Designing a nanobody against a CheW-like protein

The binder covers a largely nonpolar surface on its target, a CheW-like domain-containing protein from a Deltaproteobacteria bacterium. The site takes in a proline-containing loop, neighbouring strands and a short helical stretch near the C-terminus.

Target sequence: MKAFLLKTGRLDLALEADRVDRVVEMPPLFRLPQIPEPFAGVCLLDEKPVVILEPGTPGPPGGEAGYLVIVHSRSGVIGLPVSDVPTVLAVDRTGEDADDEPAADWQTGWVASRGSRWPLLEIDRLIPVQCM

Starting nanobody: QVQLVESGGGLVQAGASLRLSCAASGSQVKLFLLGVGWYRQAPGKQRELVAAILPLFSFTNYADSVKGRFTISRDRAKNMVYLQMNSLKPEDTAVYYCNFADGGMSAEGGSWGQGTQVTVSS

Structure prediction before any mutation:
């Protein structure tokens, strides 16, 4: 399969290339104070609002998202902030090991290439269930 | 810039209901559509998020202390957001504020309006 490797500042992760619409330079981010995770804010892309989600662990964000990955989800188009332009490569899904603990609740397994592996993001697991 | 005006507070007995209103006006009213939150601050306490609405996702969020009692809603035609507060408790006594998502002009701890006082007597 082809996957984008996303550098989020907290965790490097993989996302299926078929889920990605495009990558853009990070537009101005509009925040609502104390909004719960995973919500980071909203931006305007071509005058259309796009919700920004951070697939991270608890803690301060890395703070230097240079780019936004636009992704298809069950709730429409969302944005994922990343530090660098994502790379795309061919990866293999690895079998789940019973001793492997997932990196986060959004993970749907692992992908691997050339001796490295990354947690695979299931984007629809990042969206709170009440957003249906 | 967007101006938000809170109203609808008052003094009520425990168990009563109140409906707060947040009216939006100004040149950046479309930012109001990105998200709105209701916040409250009791004397000697930090301001806390009570309820939020992100219309793009049809998402609402409530603080645990108000779930099942408070309901956030909006009227897009009037650029209004409401907080329906039922089964009010003395612990709900606070100044209530609305705020909207903006491009960082109101940093955390930035400018807030006057708010609307809610006082719940036992």
């Amino acid at each position: 399969m082809k996957a984008f490797l996303l550098k989020t500042g907290r965790l490097d992760l993989a996302l299926e290339a078929d889920r990605v619409d495009r990558v853009v330079e990070m537009p101005p981010l509009f925040r609502l104070p104390q909004i719960p995770e995973p919500f980071a804010g909203v931006c305007l892309l071509d005058e259309k609002p796009v919700v920004i989600l951070e697939p991270g662990t608890p803690g301060p964000p890395g703070g230097e998202a240079g780019y936004l990955v636009i992704v298809h989800s069950r709730s429409g188009v969302i944005g994922l902030p990343v530090s660098d332009v994502p790379t795309v490569l061919a990866v293999d899904r690895t079998g789940e090991d019973a001793d492997d603990e997932p990196a986060a609740d959004w993970q749907t397994g692992w992908v691997a290439s050339r001796g490295s592996r990354w947690p695979l993001l299931e984007i629809d697991r990042l969206i709170p269930v009440q957003c249906m | 810039q967007v101006q938000l005006v809170e109203s609808g507070g008052g003094l009520v007995q425990a168990g009563a209901s109140l409906r707060l209103s947040c009216a939006a006006s100004g040149s950046q009213v479309k930012l109001f559509l990105l998200g709105v939150g209701w916040y409250r601050q009791a004397p000697g306490k930090q301001r806390e998020l009570v309820a939020a609405i992100l219309p793009l996702f049809s998402f609402t969020n409530y603080a645990d202390s108000v779930k099942g009692r408070f309901t956030i809603s909006r009227d897009r035609a009037k650029n209004m957001v409401y907080l329906q507060m039922n089964s009010l408790k003395p612990e709900d006594t606070a100044v209530y504020y609305c705020n909207f998502a903006d491009g960082g002009m109101s940093a955390e701890g930035g400018s807030w309006g006057q708010g609307t006082q809610v006082t719940v007597s036992s």

All structures and outcomes here come from computer prediction, and none was measured in a lab. Residues are numbered sequentially along each chain, not by an antibody scheme, and belong to the binder unless marked as the target's. Each mutant is built on the template, the best design so far.

How would you describe the impact of F59→M with F100→I on binding?

Result: Negative, most likely. In CDR2, F59 rests against target F39, P128, Q130 and C131, while F100 in CDR3 only grazes target R31 and L32. Methionine may be a poor substitute for the flat ring, but the mutant cannot be placed reliably and either change could be responsible.

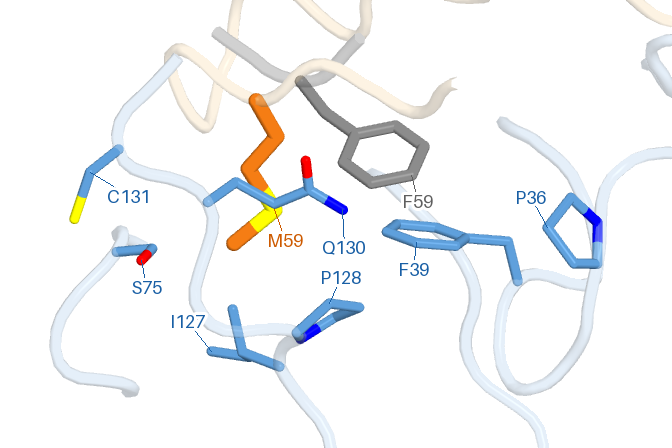
F59→M beside target F39, P128, Q130 and C131, with the old side chain gray, the new one orange and the target's residues blue. Here and below, any dashes link polar atoms that lie close in one sampled model; some don't hold up in repeat predictions, and the text doesn't count them.

Should I expect F57→V, A101→I and D102→N to leave binding intact, or change it?

Result: Expect a change, much for the worse. F57 in CDR2 fills a mostly hydrophobic hollow lined by target F39, V51, L53, S75, I78, I127 and C131, which valine is probably too short to span. In CDR3, A101 lies against target F30, and D102 makes a backbone-to-backbone hydrogen bond with target R31. The mutant's own contacts are uncertain.

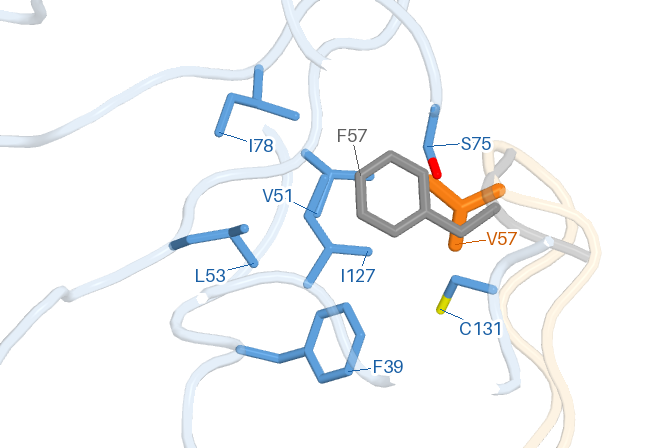
F57→V, overlaid on the template's pose, among target F39, V51, I127 and C131.

Is the combination of F57→V, F59→Y and A101→I expected to enhance or reduce affinity?

Result: It is expected to reduce it sharply, and no dependable complex emerges. The ring at 57 is again lost and a branched side chain is again placed by target F30. D102 is intact this time, which casts suspicion on the shared changes, though the added hydroxyl at 59 may also matter.

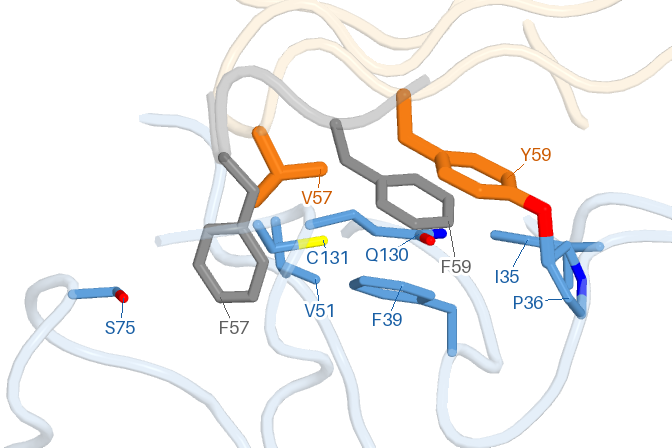
F57→V and F59→Y near target P36, F39, V51 and C131.

Suppose G37→F, A101→Y and G103→L were present. Would this become a poorer binder?

Result: Yes, a far poorer one is predicted. G37 in CDR1 skims target L32, A101 meets target F30, and G103 in CDR3 brushes target L29 and F30. Three bulky replacements may crowd this target loop, although the mutant has no settled position in which to check.

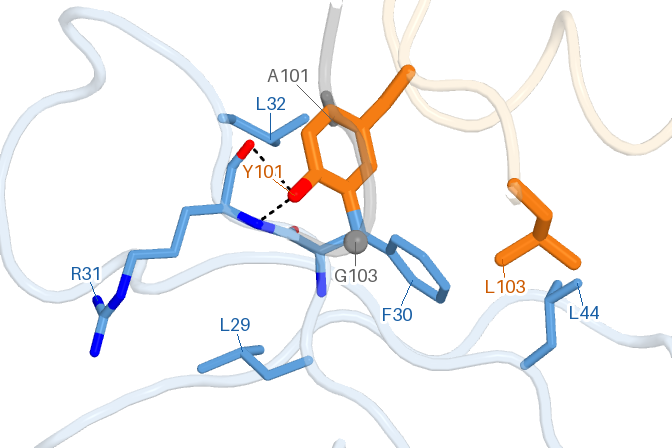
A101→Y and G103→L beside target L29, F30, R31 and L32.

Does L56→R with D102→Y weaken or strengthen binding?

Result: It greatly weakens predicted binding and leaves the docking uncertain. L56 in CDR2 sits on target P49 and V51, a nonpolar spot that probably suits a charged arginine badly. Tyrosine at 102 could in principle keep the backbone bond to target R31, but might reshape CDR3.

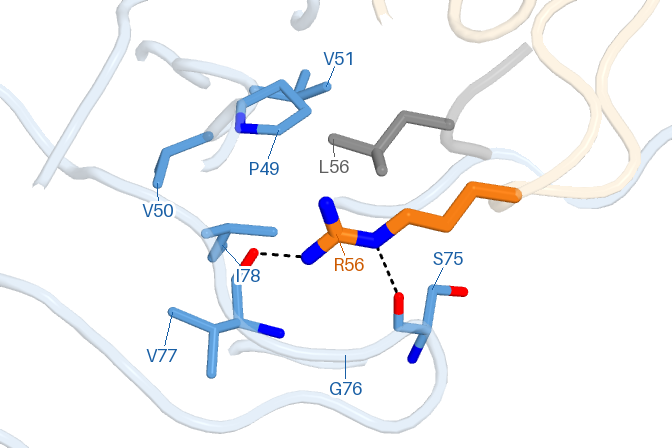
L56→R near target P49, V51 and V77.

What impact would V36→I with G103→A have on binding?

Result: A negligible one, most likely, so neither change is kept. Isoleucine at CDR1 position 36 touches target L32 as lightly as valine does. Alanine at 103 settles against target F30, which glycine only brushes. There seems to be room for a methyl group, but the added contact brings no evident gain.

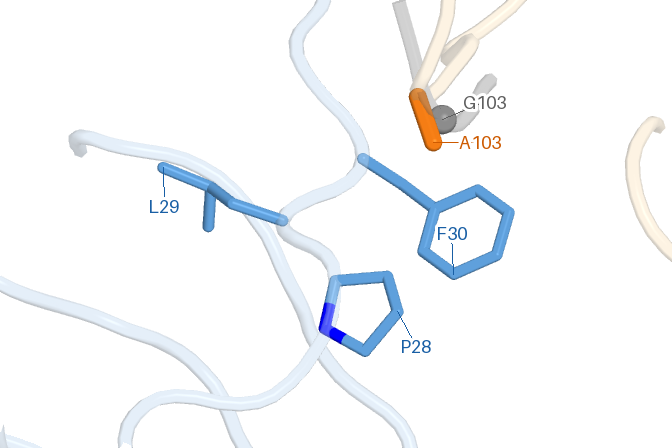
G103→A beside target P28, L29 and F30.

Should I expect V36→I with F57→W to preserve binding, or alter it?

Result: Expect much worse binding, with no trustworthy placement. V36→I is tolerated in the previous mutant, so F57→W is the likelier cause. Taken with the valine mutants, this suggests that the hollow around target F39 and V51 fits phenylalanine closely, with valine too small and tryptophan too large.

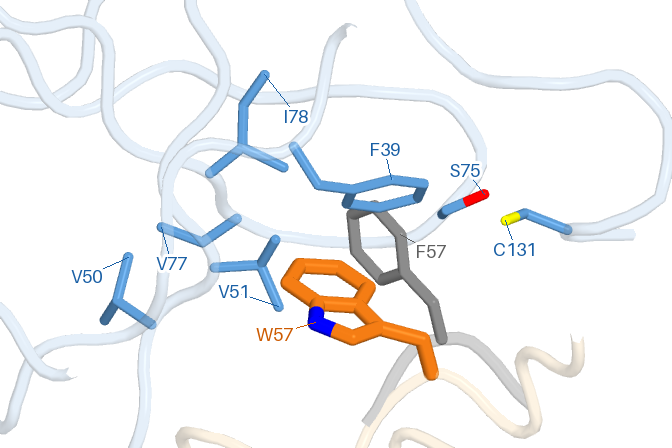
F57→W, overlaid on the template's pose, among target F39, V51, S75 and C131.

Is F59→P with D102→N expected to be affinity-enhancing or affinity-reducing?

Result: It is expected to be strongly reducing. Proline removes the ring lying on target F39 and P128 and constrains the backbone next to T60, which hydrogen-bonds to target Q130. Asparagine removes a negative charge near target R31. Either could hurt, and there is no reliable structure to tell them apart.

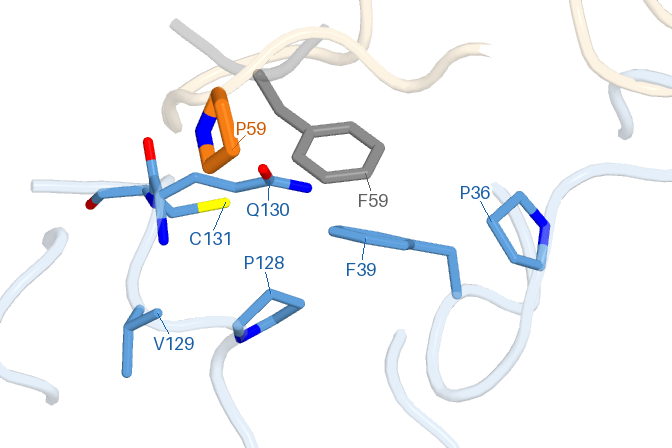
F59→P, overlaid on the template's pose, by target F39, P128 and Q130.

Suppose F32→I, T60→I and A107→E were present. Would the nanobody bind more poorly?

Result: No, it is predicted to bind far better, and all three changes enter the template. T60 in CDR2 makes a backbone hydrogen bond to target Q130, whereas I60 nestles against target I35 and F39. Positions 32 in CDR1 and 107 in CDR3 have no lasting target contact before or after. The new hydrophobic packing is thus a plausible explanation, though it is not tested alone.

Other contacts shift too. L34 trades target P49 for target L44, and L54 gains target V42 and V51. F57 loses target I78, and F59 loses target F39.

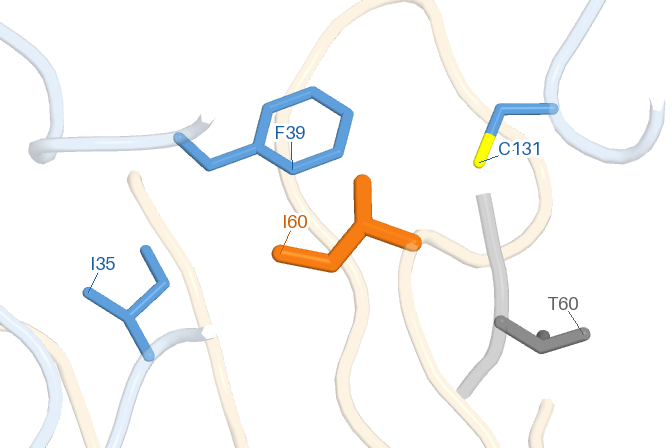
T60→I with target I35, F39 and C131.

Does V36→W with F59→S weaken or strengthen binding?

Result: It weakens modelled binding severely, leaving no clear docking. In the new template, V36 grazes target L32 and F59 leans on target Q130. Tryptophan may overfill a space that accepts isoleucine, while serine offers little surface to replace the ring.

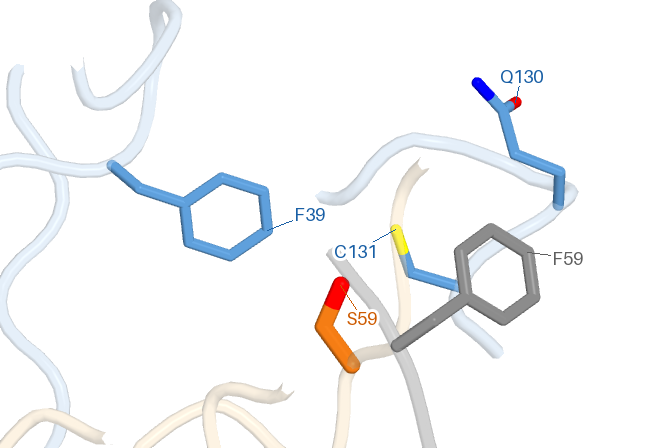
F59→S, overlaid on the template's pose, near target F39, Q130 and C131.

How would you describe the effect of G35→S, F57→V and F59→Y on binding?

Result: Strongly negative, most likely. F57 presses on target F39, V51, S75, I127 and C131, but V57 only just reaches target V51 and S75. Both L54 and I60 lose target I35, and L54 also loses target V42. Y59 exchanges target Q130 for target F39 and P128, and S35 in CDR1 keeps a light touch on target L32 and adds one on target V42. These contacts apparently cannot make up for an underfilled hollow and looser packing nearby.

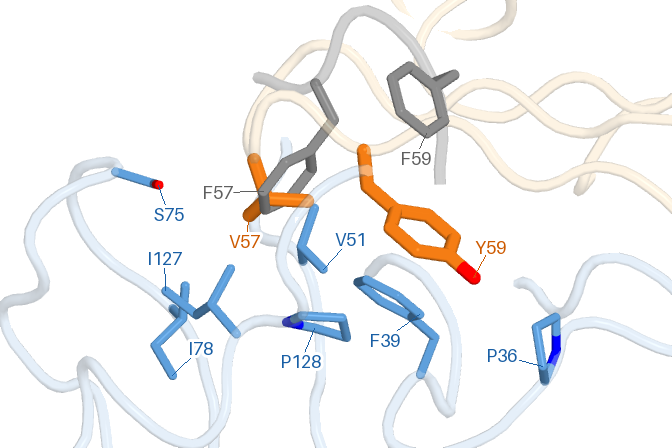
F57→V and F59→Y among target F39, V51, S75 and P128.

Should I expect L34→I with N61→G to leave binding intact, or change it?

Result: Expect a large change for the worse. L34 in CDR1 lies against target F30, V42 and L44, and N61 in CDR2 against target P36. Isoleucine branches closer to the backbone and may fit less well, while glycine gives up a side chain and adds flexibility. The mutant's placement is too uncertain to confirm either idea.

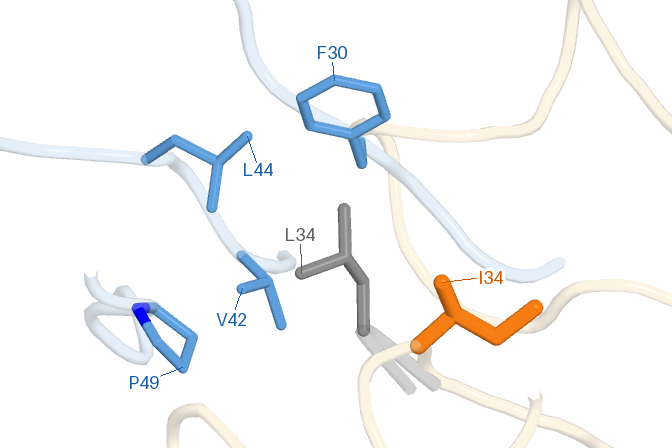
L34→I, overlaid on the template's pose, beside target F30, V42 and L44.

Is F59→G with G109→L expected to raise or lower affinity?

Result: It is expected to lower it greatly, and no convincing complex forms. Glycine removes the side chain resting on target Q130. Leucine adds bulk where G109 in CDR3 skirts target P33, so lost packing and crowding may both contribute.

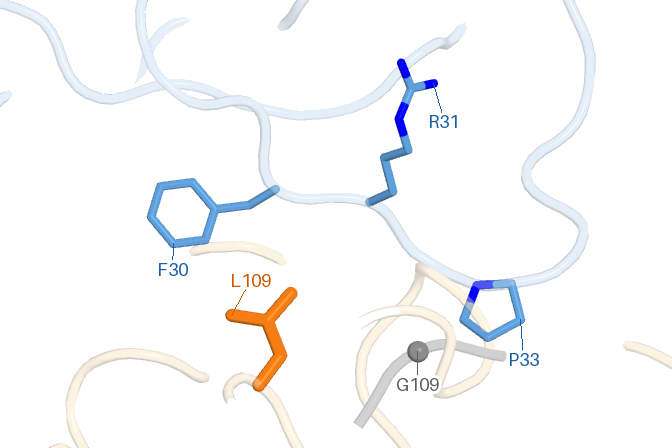
G109→L, overlaid on the template's pose, near target F30, R31 and P33.

Suppose F59→A, A101→L and G104→S were present. Would this be a poorer binder?

Result: Yes, a much poorer one by prediction, with no well-defined position. A101 is tucked against target F30, R31 and L32, where leucine may not fit, in keeping with the isoleucine and tyrosine mutants. However, the ring by target Q130 is also lost, and serine replaces a glycine that grazes target L29.

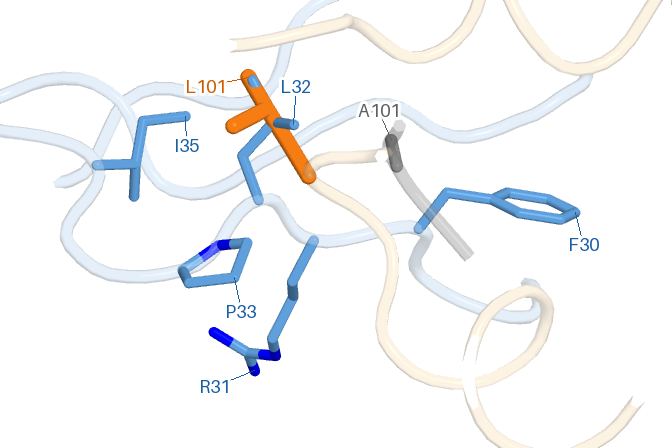
A101→L, overlaid on the template's pose, by target F30, R31 and L32.

Does Q28→S with M105→G weaken or strengthen binding?

Result: It strengthens predicted binding, and both changes join the template. Neither position 28 in CDR1 nor 105 in CDR3 touches the target consistently, before or after, so the contacts do not explain the gain.

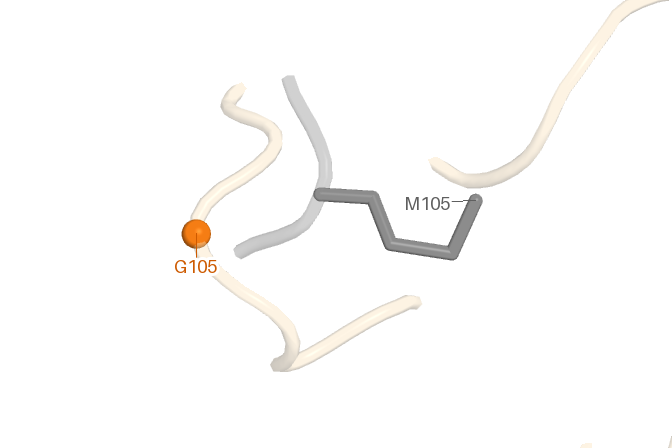
M105→G, with no target residue close enough to be drawn.

The best design carries Q28→S, F32→I, T60→I, M105→G and A107→E. It is predicted to bind far better than the starting nanobody, and its interface is modelled with confidence.

Final sequence: QVQLVESGGGLVQAGASLRLSCAASGSSVKLILLGVGWYRQAPGKQRELVAAILPLFSFINYADSVKGRFTISRDRAKNMVYLQMNSLKPEDTAVYYCNFADGGGSEEGGSWGQGTQVTVSS

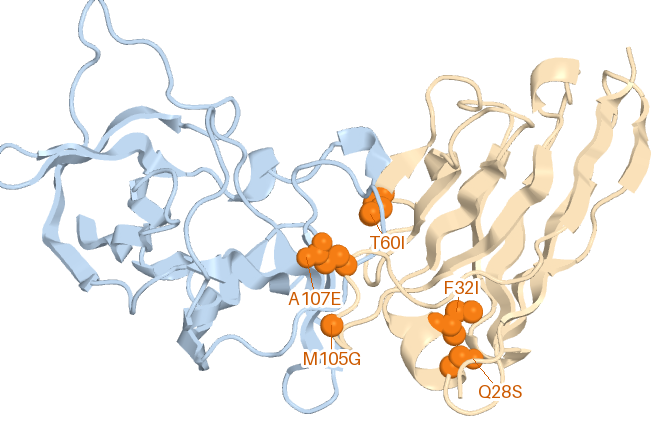
The final complex, with the target pale blue, the binder pale orange and the side chains that differ from the start as orange spheres.

What does this target want from a binder?

The predictions favor closely fitted hydrophobic side chains in CDR2. Phenylalanine at 57 fills the hollow formed by target F39, V51, S75, I127 and C131, and phenylalanine at 59 covers target Q130 and C131. Isoleucine at 60 reaches target I35 and F39, while L54 and P55 cover target V42 and V51.

Along the target loop, they favor keeping leucines at 31 and 34 and a small alanine at 101 against target F30, with N61 on target P36. The backbone of D102 pairs with that of target R31. The framework contributes as well, with the rings of Y39 and W112 on target P33 and backbone hydrogen bonds from R47 and L49 to target Q34, though these framework positions are never varied.

The predictions disfavor mutants that shrink or enlarge F57, replace F59 or D102, put a charge at 56, or bring large side chains against the target loop, notably at 101. Every mutant combines changes, so these preferences for single positions remain inferences.